The target is a THIF-type NAD/FAD binding fold domain-containing protein from Salinivibrio, possibly a single domain of a larger protein. The site lies near the C-terminal end of the chain, where a helix and an exposed strand flank a patch of hydrophobic side chains. The binder is a 65-residue minibinder.

Target sequence: MDCRPVALFGGACTLGATIAYQLAAKGYTPVIIDHNQTTALDIVAHDPRVRFKEAPALTQDTLQVTLDQCTAQLSPFIGAVIVSELGHAYIQSLGIDGLDAFCQVEARCVVIATNRHLGSVSLNDKPATNRLQRINSISFWSDHNINTDVETLPSRKKSEVLSPLVCFLLSDESNSINDQEFKIKL

Starting binder: SLEKLMQMPPDLLIAGLKGVKIVVDSIIKLLEEDGDPDEKYEIIGPLSKDGKTVTFTVTDEEIKN

The predicted pose of the binder on its target:
């Protein structure tokens, strides 16, 4: 096992890039799963340790093919991060049990809720998972985006505040944390 | 608050405090690198959906003054 892949759903954005760079620095293999090739390829050019796998459609079948290709080239995921509204839409289509099938035992998931509220991964209707043992969430907001209909992702500097917490929640140091939410005003 | 803290498993409390410390350290680093002195940062967590966790709030007023 010479790589430790972590899927970043909807990760072709500033927050996703910042998480990817920190994961790569810690010896993970971050895999951006997104349809925005321009942004994703810019991220890979900045840090070639980051991988990109295009997911052009939100259908379950397309996502399963995408994840099959990722895990066949690397290994089953040790973790996943739901980064943006697009990331939430991917997981809503795939299902958390669909993601579980591509994970290693004791994989970890971090759900990042944007200014528009928590996405499709809900703790109230979570099915039993065999491999994803820990699912935690981070909610963030600012006074600027309380009443907006548009997704507002954090700036690069604010992403640098969030990314270490994401990495911590994916690590063994947080083994006691499950089904918890961190709420952060940035 | 304290009642919820006393009901939290010790391992969860310790790990949750480590998570809060990571965010606080990141905010301090941001402020030391010419952060906006008028911005406020708050940390609330870890928090389960049933509200049995402890909430911490950190503002730049306590750090910068």
């Amino acid at each position: 096992m010479d790589c430790r892949p972590v899927a970043l759903f909807g990760g072709a954005c500033t927050l996703g890039a910042t998480i990817a760079y920190q994961l790569a620095a810690k010896g993970y293999t971050p895999v951006i799963i997104d349809h925005n090739q321009t942004t994703a390829l810019d991220i890979v050019a900045h840090d070639p340790r980051v991988r990109f796998k295009e997911a052009p459609a939100l259908t379950q079948d397309t996502l399963q093919v995408t994840l099959d290709q990722c895990t066949a080239q690397l290994s089953p995921f040790i973790g996943a991060v739901i980064v943006s509204e697009l990331g939430h839409a991917y997981i809503q289509s795939l299902g958390i049990d669909g993601l579980d099938a591509f994970c290693q035992v004791e994989a970890r998931c971090v759900v990042i809720a944007t200014n528009r509220h928590l996405g499709s991964v809900s703790l109230n209707d979570k099915p039993a998972t065999n491999r994803l043992q820990r699912i935690n969430s981070i909610s963030f907001w600012s006074d600027h985006n309380i009443n907006t209909d548009v997704e507002t992702l954090p700036s690069r500097k604010k992403s640098e505040v969030l990314s270490p917490l994401v990495c911590f929640l994916l690590s063994d140091e947080s083994n006691s944390i499950n089904d918890q939410e961190f709420k952060i005003k940035l | 608050s304290l009642e919820k803290l006393m009901q939290m498993p010790p391992d969860l409390l310790i790990a949750g405090l480590k998570g809060v410390k990571i965010v606080v350290d990141s905010i301090i680093k941001l402020l030391e690198e010419d952060g906006d002195p008028d911005e406020k940062y708050e940390i609330i967590g870890p928090l389960s959906k049933d509200g049995k966790t402890v909430t911490f709030t950190v503002t730049d007023e306590e750090i910068k003054n």

Nothing here is measured at the bench: the structures are models, and every change in binding is a computed estimate.

At the start, the binder's second helix runs across target residues I177, F168, P164, L165, V161 and K157. Its first strand pairs with the target's strand through backbone hydrogen bonds to E181, K183 and K185. Each mutant is made from, and compared with, the best design so far, called the template.

## Mutant 1: L12K/S26E

Both mutations put a charge on the binder's second helix, where L12 rests against target I177 and Q180, and S26 against V161. The pair is predicted to impair binding severely, and the model no longer places the binder with confidence. Charged groups may be poorly suited to these largely nonpolar neighbors, though either mutation could be responsible.

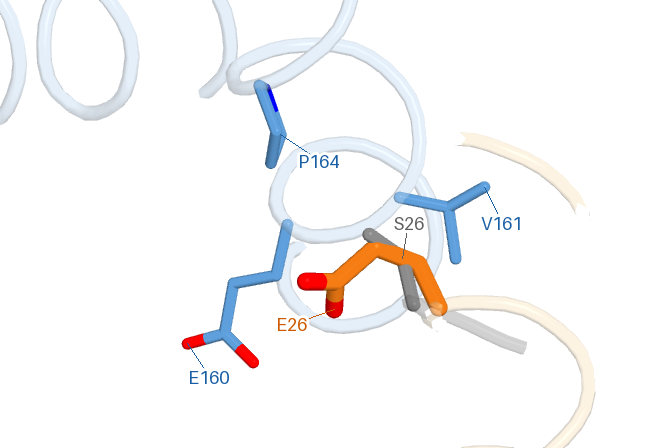
S26E beside target E160, V161 and P164, with the old side chain in gray, the new one in orange and target residues in blue. Each close-up shows one of several predicted models, with close polar atoms joined by dashes; a bond that most other predictions lack is treated as absent in the text.

## Mutant 2: S48I

On the binder's strand, S48 uses its backbone to hydrogen-bond with target Q180. Isoleucine here is predicted to be neutral. It only grazes Q180, while a salt bridge appears elsewhere, between binder D34 and target K157. The added hydrophobic bulk seems to find little to grip, and the template is unchanged.

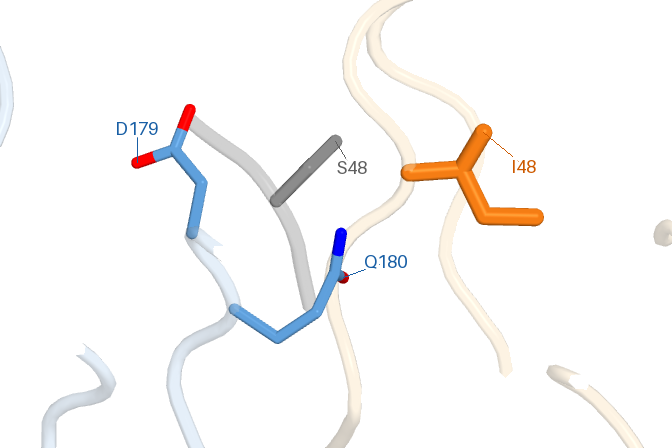
S48I with target D179 and Q180.

## Mutant 3: L30R

Binder L30, late in the second helix, lies against target K157 and V161. With arginine in its place, the design underperforms in silico and has no reliable docked structure. A plausible reason is that arginine brings a positive charge close to K157 and K158 while giving up leucine's compact nonpolar surface.

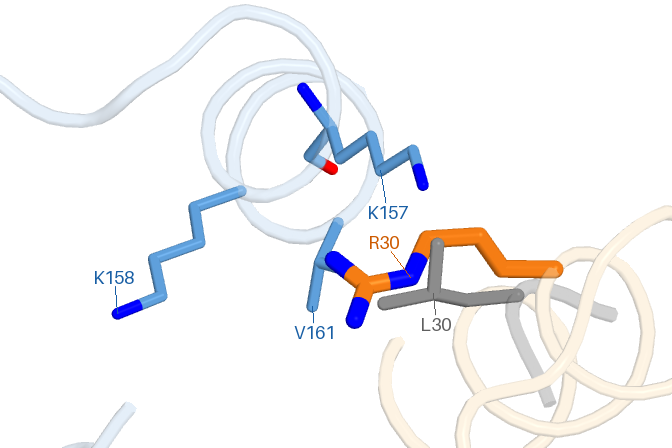
L30R with target K157, K158 and V161.

## Mutant 4: V23F/S26Y

Two small residues on the binder's helix become aromatic: V23, which touches target L165 and I184, and S26, which touches V161. The modelled interface deteriorates sharply, leaving the binder's position uncertain. The helix probably sits too close to the target to fit one or both rings.

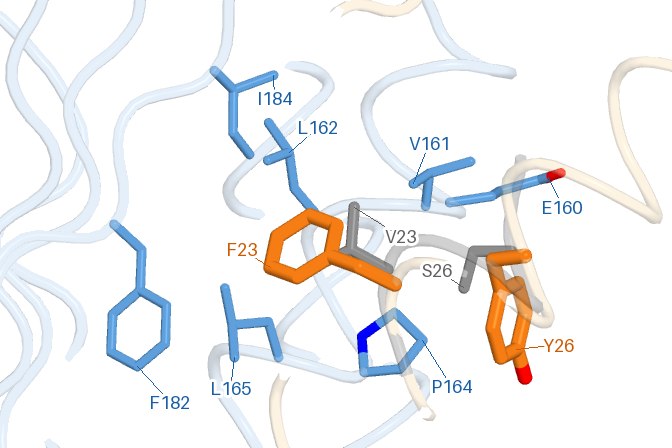
V23F/S26Y amid target V161, P164, L165, F182 and I184.

## Mutant 5: L30F

Phenylalanine replaces the binder leucine that contacts target K157 and V161, keeping the position hydrophobic. The mutation is predicted to be deleterious, again without a trustworthy arrangement of the two chains. Since this side chain is uncharged, the result suggests that shape matters too, with a broad, rigid ring fitting less well than leucine.

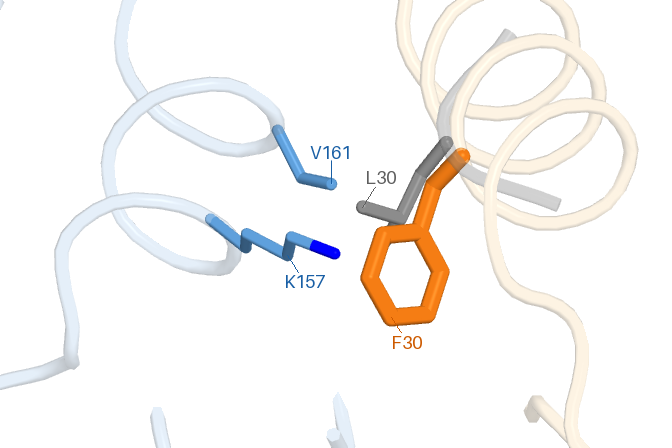
L30F with target K157 and V161.

## Mutant 6: P46S/S48K

Both mutations fall on the binder's strand, where P46 leans on target F182 and the backbone of S48 bonds to Q180. Together they are predicted to improve binding, and P46S/S48K becomes the template.

S46 makes only glancing contact with target Q180, E181 and K183, and K48 keeps the backbone bond to Q180. These contacts do not explain the gain. A lysine might suit the nearby acidic D179 and E181, but this mutant cannot separate the two mutations.

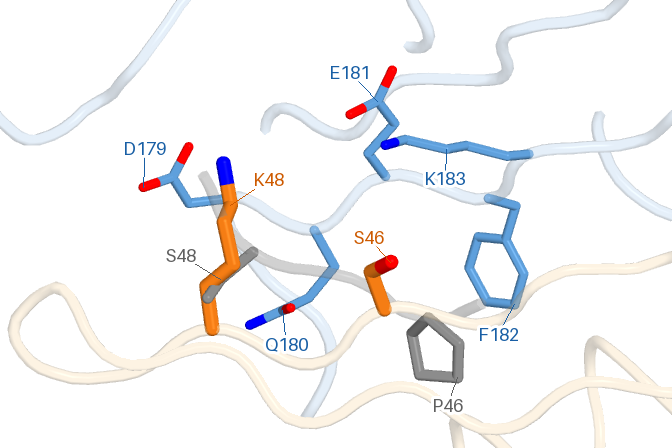
P46S/S48K along target D179, Q180, E181, F182 and K183.

## Mutant 7: S26D/L30A

In the template's helix, S26 contacts target V161 and L30 contacts K157. Changing them to aspartate and alanine is predicted to impair binding. D26 sits against V161 and P164, while A30 scarcely reaches V161 and no longer meets K157. The cost could come from placing a carboxylate on a nonpolar surface, from removing leucine's bulk, or from both.

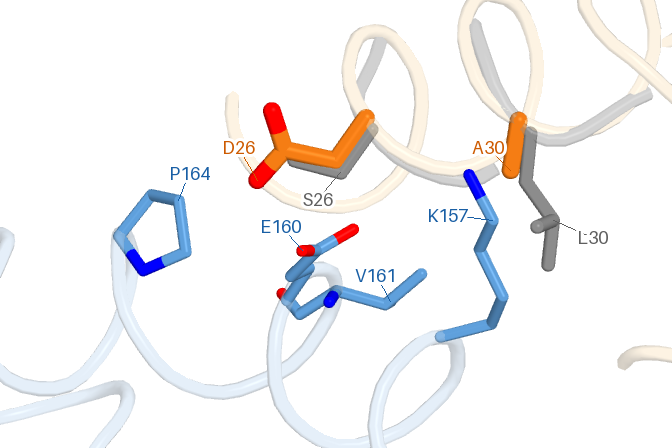
S26D/L30A with target K157, E160, V161 and P164.

## Mutant 8: G16V/G45V

Two binder glycines become valines. G16, in the helix, only brushes target I177 and F182, and G45, in the strand, has no consistent contact. The double mutant outperforms the template in silico and takes its place.

V16 now packs against I177 and F182, and V45 meets F182 as well. Binder K48 also gains packing and a salt bridge with target D179, while binder D11 loses a backbone hydrogen bond to S176. The valines likely fill empty space around the F182 ring, and valine favors a strand far more than glycine does. How the benefit divides between them is unknown.

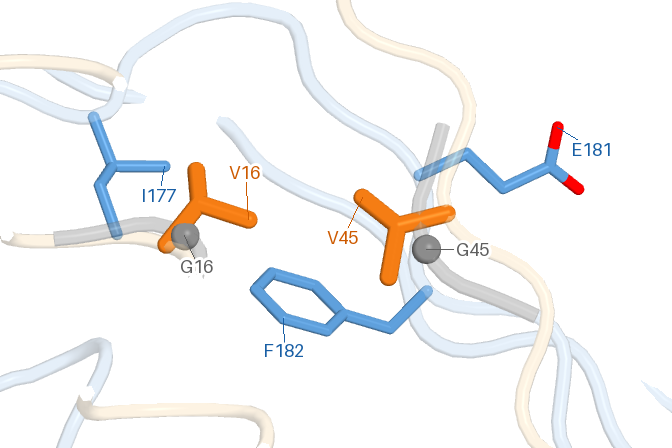
G16V/G45V with target I177, E181 and F182.

## Mutant 9: L30Q

Binder L30, which lies against target K157 in this template, becomes glutamine. The change is predicted to be neutral and is not kept. Q30 contacts K157 and V161 and hydrogen-bonds to the K157 backbone. Set beside the arginine and phenylalanine results from the starting template, this suggests that the position accepts a flexible, uncharged side chain of about leucine's size, even a polar one.

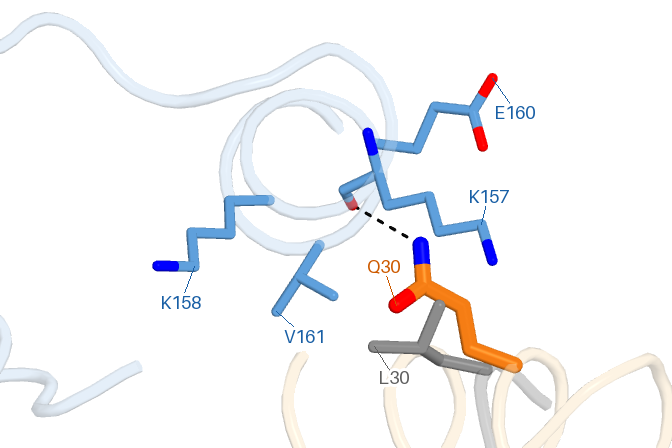
L30Q with target K157, K158, E160 and V161.

## Mutant 10: L30N/V45T

Polar residues replace binder L30, on target K157, and binder V45, on F182. The modelled interface deteriorates. N30 touches K157 and bonds to its backbone, much as glutamine does, but falls short of V161. T45 still meets F182, with a hydroxyl in place of one methyl group. Either the shorter amide or the less hydrophobic cover for F182 could account for the loss.

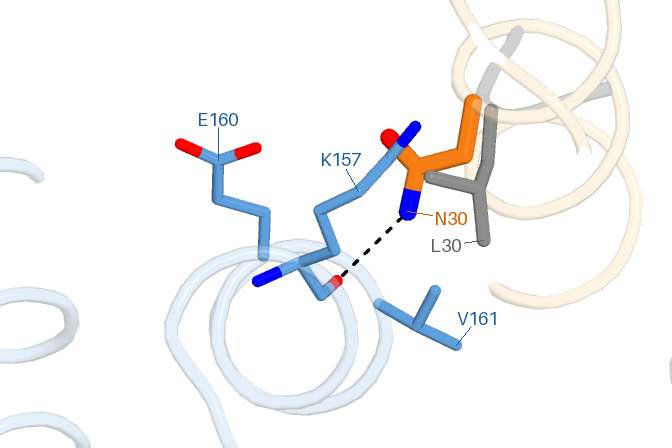
L30N with target K157, E160 and V161.

## Mutant 11: L47N/K48L

In the template's strand, L47 only skims target Q180, whereas K48 packs and forms a salt bridge with D179 and bonds to Q180 through its backbone. Swapping them for asparagine and leucine makes little predicted difference, so the template stays.

N47 remains peripheral. L48 contacts target N124, D179, Q180 and E181, with a backbone bond to D179, and binder S46 gains a backbone bond to E181. Meanwhile, binder L12, V16 and I44 lose their packing on Q180, F182 and W141, respectively, and binder E33 approaches the like-charged E160. The gains and losses appear to cancel, so the salt bridge looks replaceable.

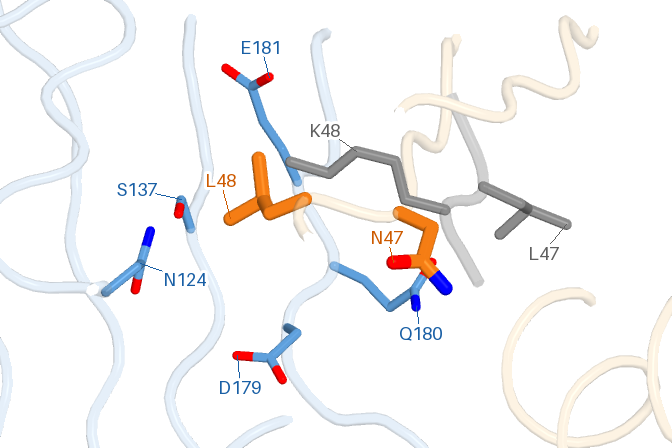
L47N/K48L with target N124, S137, D179, Q180 and E181, the old binder being overlaid on the new pose.

## Mutant 12: S26A

Alanine removes the hydroxyl from binder S26, which rests on target V161. In silico, the mutant performs about as well as the template, and it is not adopted. A26 lightly touches E160, V161 and P164, and binder I44 slips away from W141. The hydroxyl seems dispensable, so small size may be what counts here.

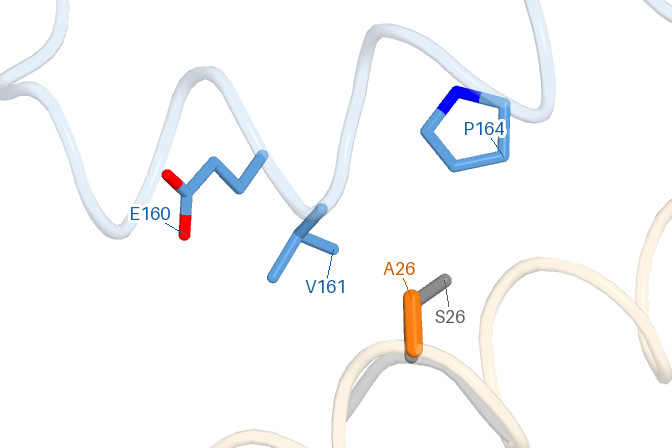
S26A with target E160, V161 and P164.

## Mutant 13: I44P

Binder I44 packs against target W141 and K183 and pairs with the K183 backbone. Proline at this position is predicted to be deleterious. P44 still touches both residues, but the backbone pairing is gone, as is the packing of binder V45 on F182 and K48 on D179. Proline has no amide hydrogen to donate, so it probably breaks the strand pairing and loosens its neighbors.

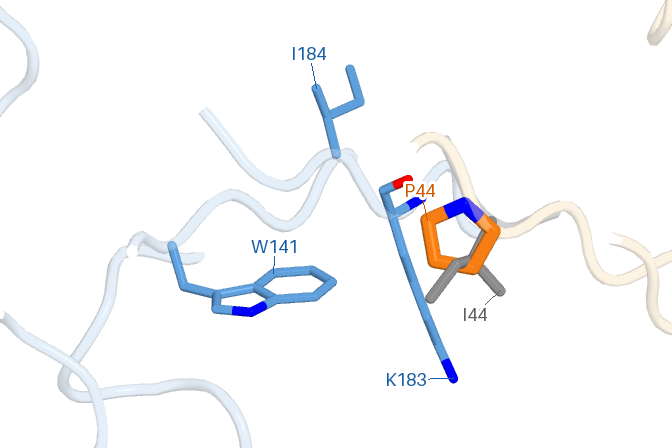
I44P with target W141, K183 and I184.

## Mutant 14: K18M/I44M

Methionine replaces binder K18, which lies on target F168, and binder I44, which touches W141 and K183. The predicted effect is neutral, and neither mutation is kept. M18 packs on F168 just as lysine does, suggesting that the ring mainly needs an aliphatic chain. M44 loses W141 but retains both its packing and its backbone bond with K183. Compared with proline, this points to the backbone as the more important feature of position 44.

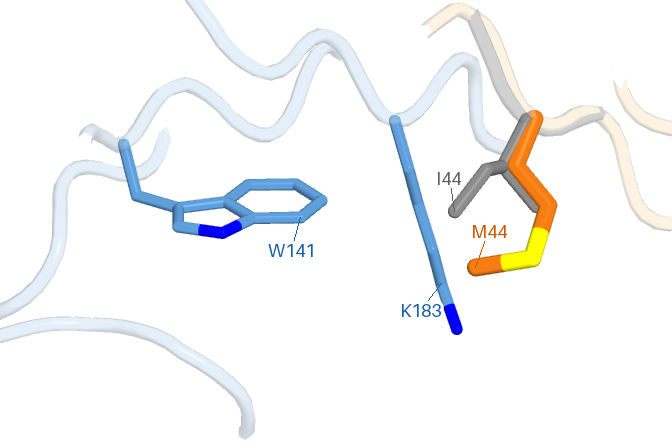
I44M with target W141 and K183.

## Mutant 15: V23Y/Y41E

Binder V23 nestles against target L165 and I184, and Y41, in the loop before the binder's strand, covers L186. The tyrosine and glutamate replacements are predicted to impair binding.

Y23 hydrogen-bonds to target K158 and contacts V161 and I184, while E41 forms a salt bridge with K158. Binder E42 picks up W141, and I43 picks up F182 and I184. However, the original contacts with L165 and L186 disappear, and the new ones apparently do not repay that loss. Either mutation could be the costly one.

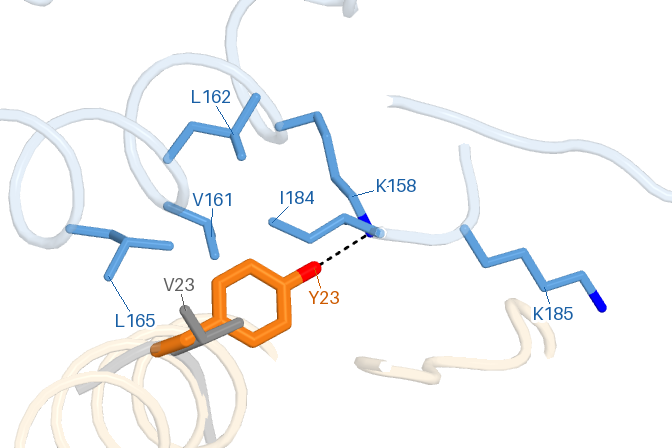
V23Y with target K158, V161, L162, L165, I184 and K185.

## Mutant 16: V45P

Proline replaces binder V45, the strand residue that packs on target F182. Predicted binding is essentially unchanged, and valine stays. P45 keeps the F182 contact, binder S46 gains a backbone bond to E181, and binder D11 loses its packing on S176. Unlike position 44, this position makes no backbone bond with the target, which may be why proline is tolerated.

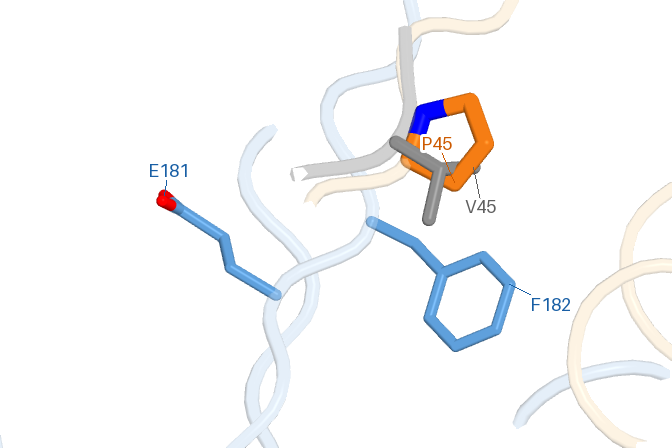
V45P with target E181 and F182.

## Mutant 17: S46P

Binder S46, which only grazes target Q180 and E181, returns to the proline of the starting design. The modelled interface improves greatly, and this mutant becomes the template.

P46 makes just faint contact with Q180, E181 and K183, and binder L12 loses its packing on Q180, so the contacts do not account for the gain. Proline may instead hold the backbone in a shape that suits the site. The result also hints that mutant 6 succeeded despite its serine, although the template has changed since then.

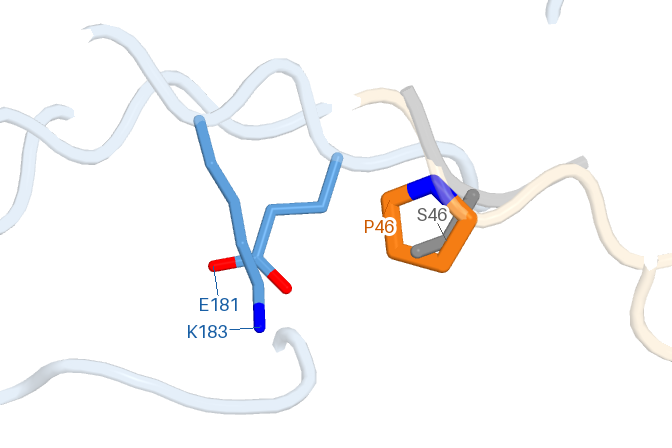
S46P with target E181 and K183.

## Mutant 18: P46I

Isoleucine replaces binder P46 and its light contacts with target Q180, E181 and K183. The mutant underperforms by a wide margin in silico and is not kept. I46 packs on K183 and forms a backbone bond with E181, but binder K48 loses its salt bridge, packing and hydrogen bond with D179. With both serine and isoleucine well behind proline, backbone shape seems to matter more here than direct contact.

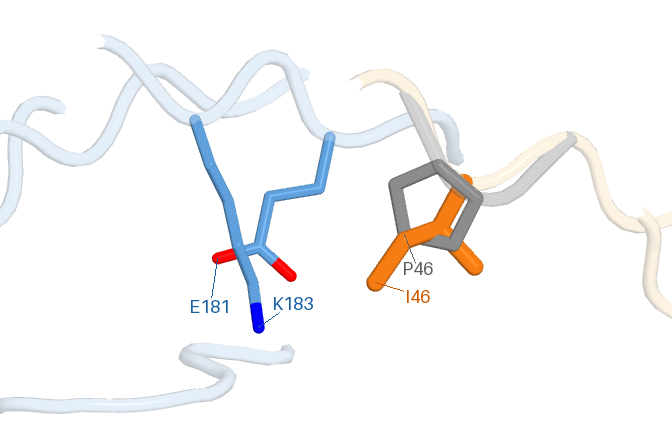
P46I with target E181 and K183.

## The resulting design

The best design overall is mutant 17, which differs from the start by G16V/G45V/S48K. Its interface is modelled with confidence, and it is predicted to bind far better than the starting binder.

Final binder: SLEKLMQMPPDLLIAVLKGVKIVVDSIIKLLEEDGDPDEKYEIIVPLKKDGKTVTFTVTDEEIKN

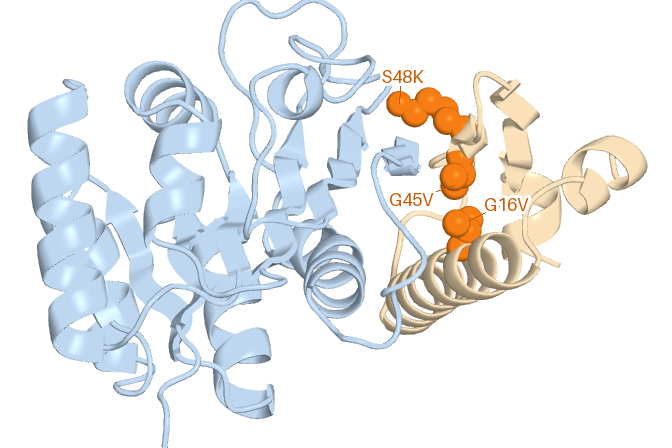
The final complex, with the target in pale blue, the binder in pale orange and the side chains that differ from the start as orange spheres.

## What this target wants

The predictions favor a helix that covers the target's hydrophobic patch with modestly sized side chains. Binder L12, A15 and V16 gather around target I177, and V16 and V45 cover F182. Binder K18 and I22 lie on F168, V23 on L165 and I184, and I27 and Y41 on L186. Near target V161, the models prefer serine or alanine at binder position 26, and leucine or glutamine at 30.

Alongside the helix, they favor a strand that pairs with the target's backbone, from binder 42 to K185 and from binder 44 to K183. Position 44 needs a free backbone amide, 45 suits a compact nonpolar residue, and 46 does best with proline. Lysine at 48 engages target D179, though leucine is tolerated there in combination with L47N.

The clearest things to avoid are arginine or phenylalanine at binder position 30, proline at 44, and replacing the proline at 46. Aromatic rings at 23 and 26, and charges at 12, 26 and 41, also look unfavorable, but they appear only in double mutants. Throughout, an added hydrogen bond or salt bridge is no guarantee of better predicted binding, especially when it comes at the expense of hydrophobic cover or backbone shape.